Fitting a minibinder to an AraC family regulator

A protein surface that mixes greasy side chains with charged ones poses an awkward problem: a binder has to cover the nonpolar parts while compensating any polar group it cuts off from water. The target here, an AraC family transcriptional regulator with an amidase-like domain from Rhodobacterales, presents such a surface, built from helices, loops and a strand. A 94-residue minibinder meets it mainly through its first and fourth helices. All structures and outcomes here are computed predictions, and real binding may differ.

Target sequence: MTITFLCLPGFPLAPLSLAIDALRVAEDINGTPALDWQTVSEDGGAVVSSSGLSLTPAGALATVTRSDVLLTFAAADGGFAQPAASNATLRRLLRQGGKVGAVNGAIFALARSGLFDGVRCSVHFTYADAVREGFPRLEVCPTLFCEDRGRISISGAAAVFEYMLALIAQHTSAEIAVEVACRFQHATQRSEGAPQLLPGHSRNQTRDMLPRPIREAVQFFADHLEDRVLIQDAADLVGLSLRQFERIFKQEMATTPGAYYRQLRLDAARQKVLHTETPLSEVAFSVGYETASAFNAIYRRTYGRSPSADRADPQRSRANAALRDHALPQRPALTLAAE

Starting binder: SKNKRFTEAMVAAYIALIMGEPNAPEEIGELEEEFKGYGPNPDMDEFIALLKEEADLQRKGEDKDFGAVIAGGQRLLQLMVNIYQQLKAEDAAS

Predicted complex (target, then binder):
């Protein structure tokens, strides 16, 4: 079985590295290769990730003669430099019985290609409204993954690892897949030098396994991106006082619930700026700003450009995203907002 | 062995769910049959209950449930690893 990782400028390095390392660990456990993989870029040249690190691919997309699965990694504001040629290659791979997928923010590049028209797609929750508004022929689904007529969609960077476990299980065994997951869980736990765990929580829990009240609060915020809810409402939902909720949330997420919720809404607003024609004043209102000037100030501080500049020049936004979006450590939001 | 069959059923149900396969209810049912061979186990109980909850959320397909699906998938992975480690330790001790 052959897997191709297509990397566009600004691609998230960490999810790609995790996917590759999962396949390498599976090969080590299996003792023989069962899943061959390669990296490509559109033109075969080096590609700069969102972290500023460069990847030298094995070749150009056009040189791929056959691939059972091709997964595209891109920034949400990214795209194909040569959409006609790239779309032709992707359509050829589909005709040959291969599958073509979008990882997280790459859904926007593949949606613009028309390749996913009429297809069911799993997208990150911060992208759902922008995808629905900008690409009404896509059917957005509340799943981690979706495969429909050879088109794969993976809703978030964290879900990439889970998708790789599915491929490993299907092409090796269930035991190899779960053993890979064990090795990655143990490595994460060991990288905690002095585990400063939450009071009353087991040391066996990982950082990606949030306490139930925090998981429910995060879900509540994610479900209310377009309507305003109070932090008190989240505290009430999880059965905590506001003071207890804010303390525990900050312990787990390294940010306040208010800051977290505002950033989620701002990330969702950015996708509307980049991928829809919704008036910028309406976008600002949807995230709770009374004036465009207040929204523009926060947006520029966060993303390095005004909303109007981002919309007018997606190419510059793509270059800036490759260098800036990774460099700002917004740790809990980065794990949820996708890369 | 019993533990190997449970591991295979657990992984099959997990994959069917995260891939959105229409046979996920059947895979969960097969896992429940394998569970009957075990005494009380909180991680197995939670894993099966969460699989059913996530399958219901996927059938509904409502936008307000997206956060629940993502969080549930992450919890399922953690439980699966924990259960496998328990079963592996059990086999090593026998």
């Amino acid at each position: 079985m052959t897997i191709t990782f297509l990397c566009l400028p600004g691609f998230p390095l960490a999810p790609l590295s995790l996917a590759i390392d999962a396949l390498r660990v599976a090969e080590d456990i299996n003792g023989t290769p069962a899943l061959d993989w390669q990296t490509v870029s559109e033109d075969g040249g080096a590609v700069v990730s969102s972290s500023g690190l460069s990847l030298t691919p094995a070749g150009a997309l056009a040189t791929v003669t056959r691939s059972d699965v091709l997964l595209t990694f891109a920034a949400a504001d990214g795209g194909f430099a040569q959409p006609a040629a790239s779309n032709a290659t992707l359509r050829r791979l589909l005709r040959q019985g291969g599958k073509v997928g979008a990882v997280n923010g790459a859904i926007f590049a593949l949606a613009r290609s028309g390749l996913f028209d009429g297809v069911r797609c799993s997208v990150h929750f911060t992208y759902a409204d922008a995808v629905r508004e900008g690409f009404p022929r896509l059917e957005v689904c509340p799943t981690l993954f979706c495969e429909d007529r050879g088109r794969i969609s993976i809703s978030g960077a964290a879900a990439v690892f889970e998708y790789m476990l599915a491929l490993i299980a299907q092409h090796t065994s269930a035991e190899i897949a779960v053993e890979v997951a064990c090795r990655f869980q143990h490595a994460t736990q060991r990288s905690e030098g002095a585990p400063q765990l939450l009071p009353g929580h087991s040391r066996n829990q990982t950082r990606d396994m949030l306490p139930r009240p925090i998981r429910e609060a995060v879900q509540f915020f994610a479900d209310h991106l377009e309507d305003r809810v109070l932090i008190q409402d989240a505290a009430d939902l999880v059965g905590l006082s506001l003071r207890q909720f804010e303390r525990i949330f900050k312990q787990e997420m390294a940010t306040t619930p208010g800051a977290y919720y505002r950033q989620l809404r701002l990330d969702a607003a950015r996708q509307k700026v980049l991928h829809t024609e919704t008036p910028l004043s309406e976008v600002a209102f949807s995230v709770g700003y009374e004036t465009a000037s207040a929204f523009n100030a926060i947006y520029r501080r966060t993303y390095g450009r005004s909303p109007s500049a981002d919309r007018a020049d997606p190419q510059r936004s793509r270059a800036n995203a490759a260098l800036r979006d990774h460099a700002l450590p917004q740790r809990p939001a980065l794990t949820l907002a996708a890369e | 062995s019993k533990n190997k069959r449970f591991t295979e059923a657990m992984v099959a149900a997990y994959i069917a769910l995260i891939m959105g396969e229409p046979n996920a209810p059947e895979e969960i049912g097969e896992l429940e049959e394998e569970f009957k061979g075990y005494g009380p186990n909180p991680d197995m109980d939670e894993f099966i209950a969460l699989l059913k909850e996530e399958a219901d959320l996927q059938r509904k397909g409502e936008d307000k449930d997206f956060g629940a699906v993502i969080a549930g998938g992450q919890r399922l992975l953690q439980l699966m690893v924990n259960i496998y480690q328990q079963l592996k330790a059990e086999d090593a001790a026998s």

Each step makes one or two replacements in the current lead, the best binder so far.

1. Gly67His and Gln74Phe come together in helix 4. Gly67 grazes target Gln219, Ala222 and Asp223, while Gln74 lightly meets target Ala158, Glu162, Asp208 and Met209. The pair is computed to be neutral, so the starting design stays. His67 lies against target Phe125, Arg207, Gln219 and Ala222, with a backbone hydrogen bond to Arg207, and Phe74 meets Thr206. The added contact brings no evident gain.

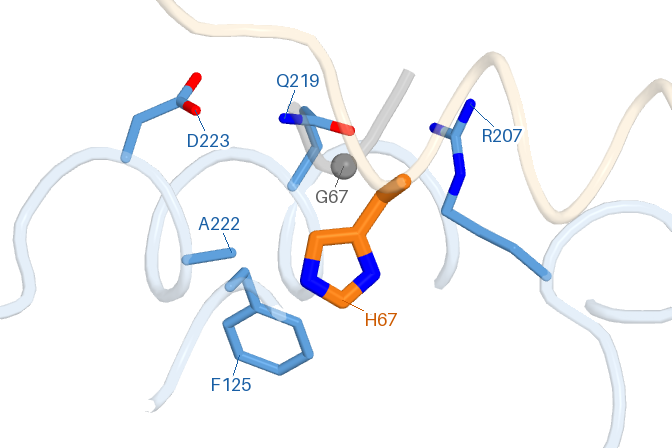
Gly67His near target Phe125, Arg207 and Gln219, with the old residue in gray, the new in orange and the target's residues in blue. Only one of the repeated predictions is pictured each time, with dashes for its possible hydrogen bonds; the description keeps to bonds found in a majority of the models.

2. Phe66Tyr adds a hydroxyl to a helix 4 ring that rests against target Phe125, Ala128, Val140, Cys141 and Pro142. The computed effect is negligible, and the current lead stands. Of those partners, tyrosine keeps only Phe125, which suggests that this exact packing is not essential.

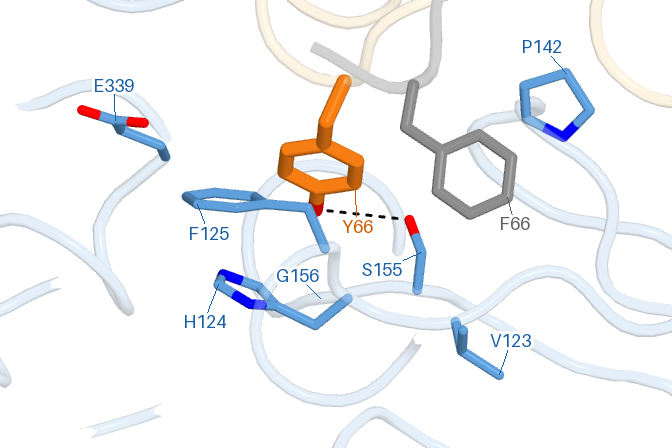
Phe66Tyr with target Val123, His124, Phe125 and Pro142.

3. Phe66Trp puts a larger ring on the same patch. This too is computed to be neutral and is set aside. Tryptophan retains the phenylalanine's partners, and binder residues 66 and 67 gain backbone hydrogen bonds to target Asp223. The site seems to accept different aromatic rings about equally.

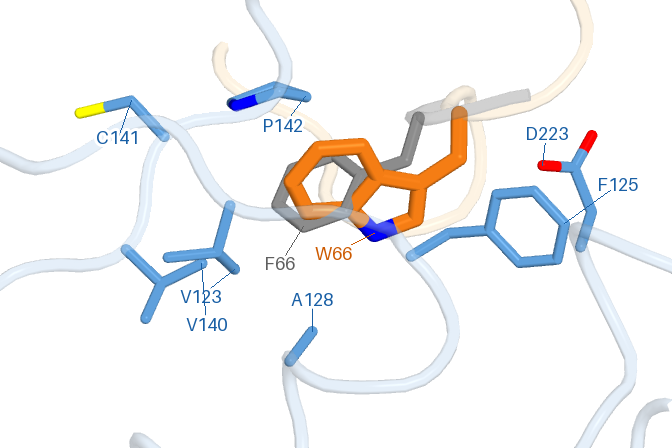
Phe66Trp with target Phe125, Val140, Pro142 and Asp223.

4. Met80Phe changes a helix 4 residue that only brushes target Val178. The replacement is computed to be strongly unfavorable and is dropped. Phe80 presses against target Val178 and Ala181, so lost contact is not the explanation. A rigid ring may fit poorly where flexible methionine can adapt.

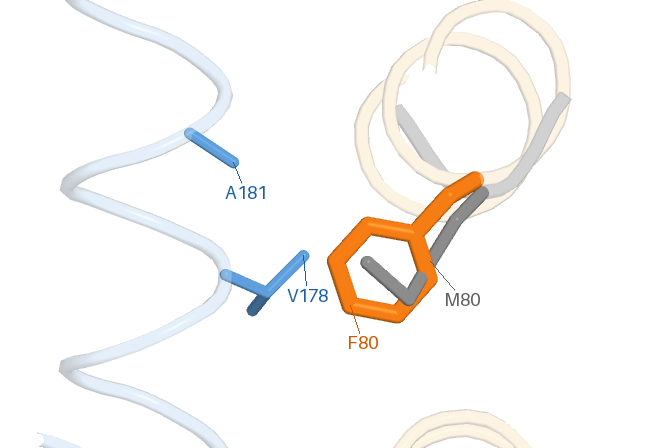
Met80Phe beside target Val178 and Ala181.

5. Ile18Arg puts a positive charge in helix 1, where isoleucine touches target Leu144, Phe145 and Glu162. It is computed to be favorable, and this variant becomes the current lead. Arg18 forms a salt bridge with Glu162, and the binder shifts so that its Tyr14 hydrogen-bonds to that glutamate and its Met19 rests against it. Giving the carboxylate polar partners probably outweighs the losses, which include a salt bridge from binder Asp63 to target Arg132.

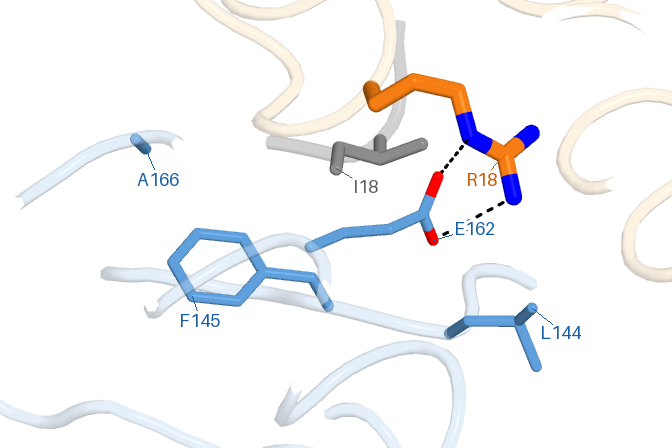
Ile18Arg with target Leu144, Phe145 and Glu162.

6. Arg18Glu reverses the charge paired with target Glu162. The result is computed to be unfavorable, so arginine stays. In a shifted pose, Glu18 lies against target Leu144 and Phe145, making a backbone-to-backbone hydrogen bond with the latter, while binder Tyr14 and Met19 leave Glu162. Losing the interactions around that acid is the likely cost.

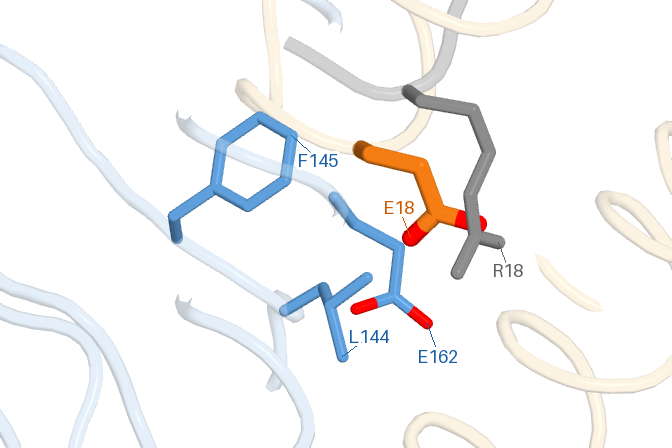
Arg18Glu with target Leu144, Phe145 and Glu162.

7. Glu8Asp and Met19Gln both alter helix 1. Glu8 skims target Ala174, whereas Met19 nestles among target Phe145, Glu162, Tyr163 and Ala166. Together they are computed to be unfavorable, and neither is kept. The binder moves, with Asp8 still skimming Ala174 and Gln19 holding only Phe145. Reduced packing at position 19 is a plausible cause, though this step cannot separate the replacements.

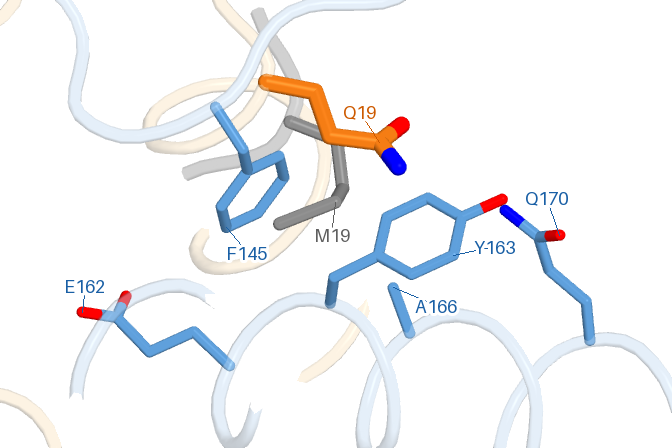
Met19Gln with target Phe145, Glu162, Tyr163 and Ala166.

8. Gly67Asp and Val69Gln add polar groups to helix 4. In the current lead, Gly67 makes a backbone hydrogen bond to target Gln219, and Val69 touches target Leu144. The combination is computed to be favorable, and both carry forward. Gln69 keeps the Leu144 contact and hydrogen-bonds to the target backbone at Pro142 and Leu144, while Asp67 has no lasting partner. As the pose adjusts, binder Phe66 leaves target Phe125 and gains Val123 and Ser155. The glutamine's bonds may explain the gain, but neither replacement is tested alone.

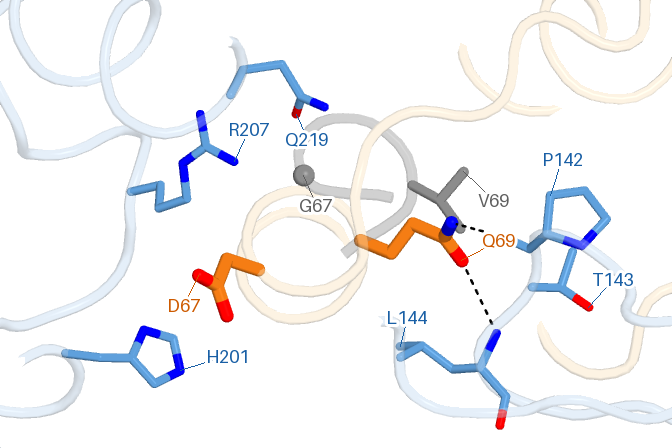
Val69Gln and Gly67Asp with target Pro142, Thr143, Leu144 and Gln219.

9. Tyr14Asn shortens the helix 1 side chain that lies against target Glu162 and hydrogen-bonds to it. Computed to be unfavorable, it is discarded. Asn14 makes no steady contact, and in the altered pose binder Met19 loses target Glu162 and Ala166. Asparagine can donate hydrogen bonds but probably lacks the reach needed here.

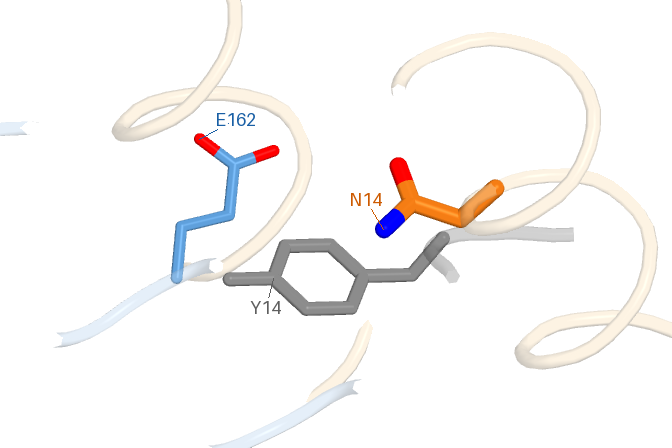
Tyr14Asn beside target Glu162.

10. Val81Gly removes a helix 4 side chain seated on target Ala181, Cys182 and Gln185. The change is computed to be neutral, and valine remains. Gly81 makes only glancing contact, but the binder resettles, gaining a salt bridge from its Lys4 to target Glu175 and a backbone hydrogen bond from its Leu77 to target Gln185. These may offset the lost packing.

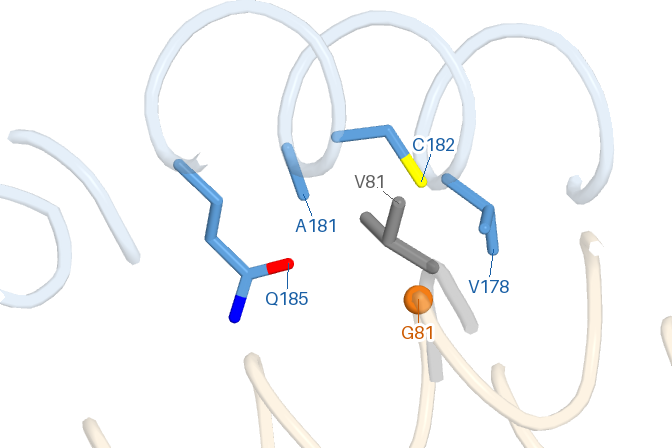
Val81Gly with target Val178, Ala181, Cys182 and Gln185.

11. Met19Asn substitutes a short amide for the methionine lying among target Phe145, Glu162, Tyr163 and Ala166. It is computed to be highly unfavorable and is not retained. Asn19 keeps only Phe145, and the accompanying shift costs binder Arg18 and Phe66 some packing. As glutamine loses the same partners, this position appears to prefer a long nonpolar side chain.

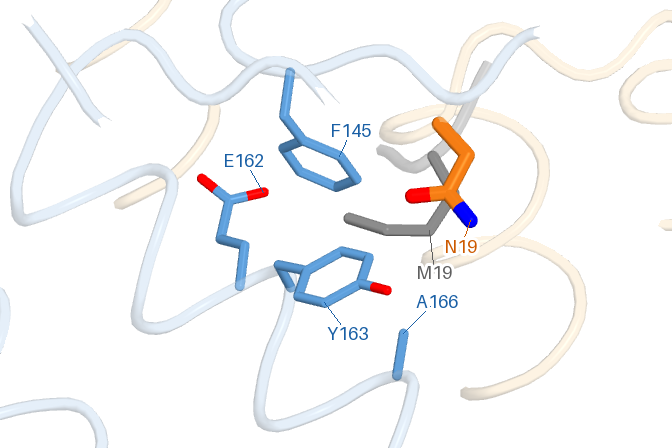
Met19Asn with target Phe145, Glu162, Tyr163 and Ala166.

12. Lys4Gly removes a side chain early in helix 1 that leans on target Glu175. The computed outcome is essentially unchanged, as is the current lead. Gly4 has no stable contact, while binder Tyr84 picks up a hydrogen bond to Glu175. The lysine seems dispensable, perhaps because its partner can be engaged another way.

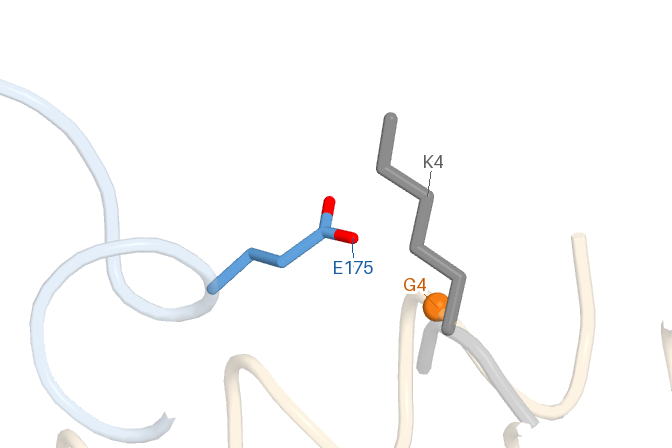
Lys4Gly beside target Glu175.

13. Ala71Met and Met80Phe add bulk to helix 4, where Ala71 contacts target Thr206 and Met80 just reaches target Val178. This step is computed to be strongly unfavorable, and both are dropped. With the binder repositioned, Met71 meets target Arg215, and Phe80 again meets Val178 and Ala181. Step 4 makes Phe80 the likelier culprit, leaving the effect of Met71 unknown.

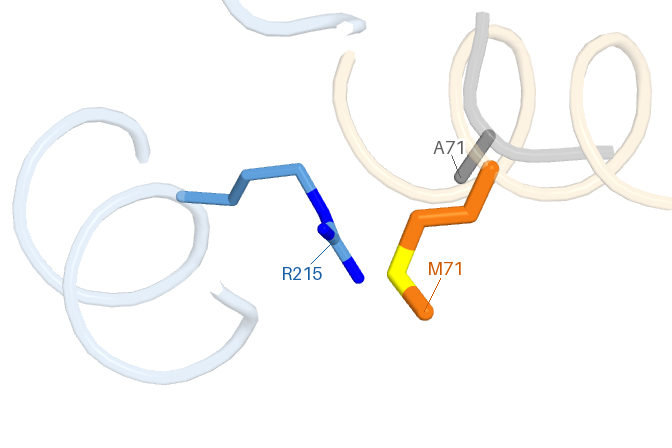
Ala71Met near target Arg215, with the old binder superimposed on the new pose.

14. Val11Ile and Arg18His modify helix 1, where Val11 touches target Ala174 and Arg18 pairs with target Glu162. The double replacement is computed to be very unfavorable and is rejected. Ile11 still touches Ala174, but the pose changes and His18 lies on target Leu144 and Phe145 without the salt bridge. Histidine, shorter and mostly uncharged, is probably a poor stand-in for arginine, although Ile11 may contribute.

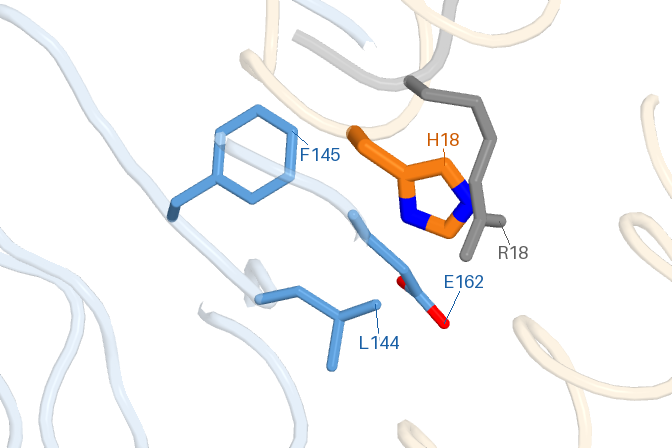
Arg18His with target Leu144, Phe145 and Glu162.

15. Arg18Leu exchanges the salt-bridge partner of target Glu162 for a hydrocarbon. The effect is computed to be strongly unfavorable, so arginine is retained. Leu18 touches target Phe145 and Glu162, while binder Tyr14 and Met19 lose Glu162 as the pose shifts. Covering the carboxylate without answering its charge is the likely penalty.

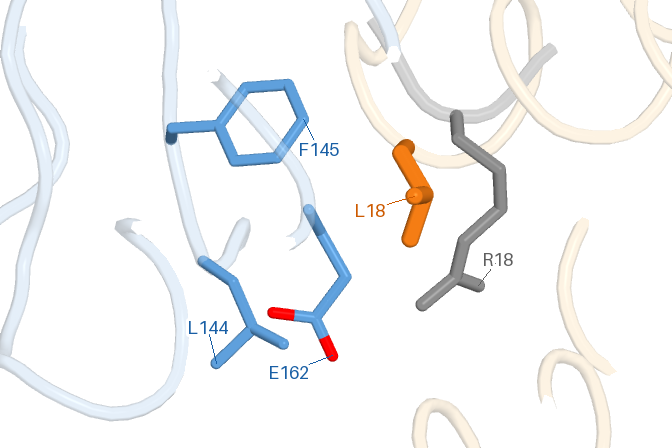
Arg18Leu with target Leu144, Phe145 and Glu162.

The best design overall comes from step 8 and carries Ile18Arg, Gly67Asp and Val69Gln. It is computed to be far more favorable than the start, and its interface is predicted with confidence.

Final binder: SKNKRFTEAMVAAYIALRMGEPNAPEEIGELEEEFKGYGPNPDMDEFIALLKEEADLQRKGEDKDFDAQIAGGQRLLQLMVNIYQQLKAEDAAS

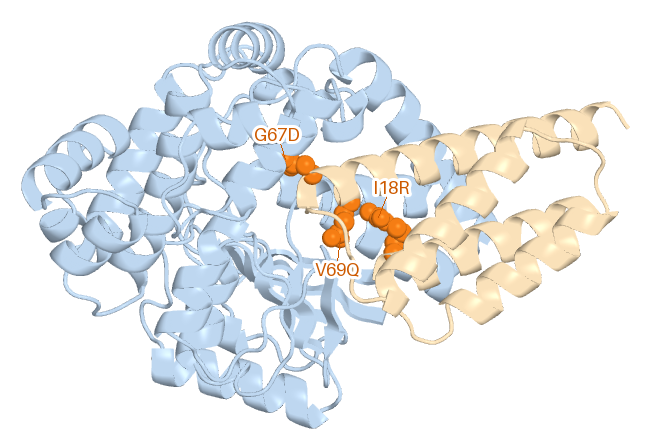
The final complex, with the target in pale blue, the binder in pale orange and side chains that differ from the start as orange spheres.

In helix 1, the predictions favor side chains that surround target Glu162: arginine at position 18 for the salt bridge, tyrosine at 14 for a far-reaching hydrogen bond, and methionine at 19, which also covers target Phe145, Tyr163 and Ala166. In helix 4, they favor Gln69, bonded to the target backbone, in combination with Asp67. Position 66 accepts each aromatic ring tried. Binder Leu77 packs against target Phe161 and Ala181, and binder Tyr84 and Lys88 engage target Glu179, though these positions are never varied.

The predictions argue against acidic or uncharged residues at 18, a short side chain at 14, polar amides at 19 and phenylalanine at 80. The side chains of binder Lys4 and Val81 can each be removed at little predicted cost. On this surface, suitable chemical partners appear to matter more than added contact.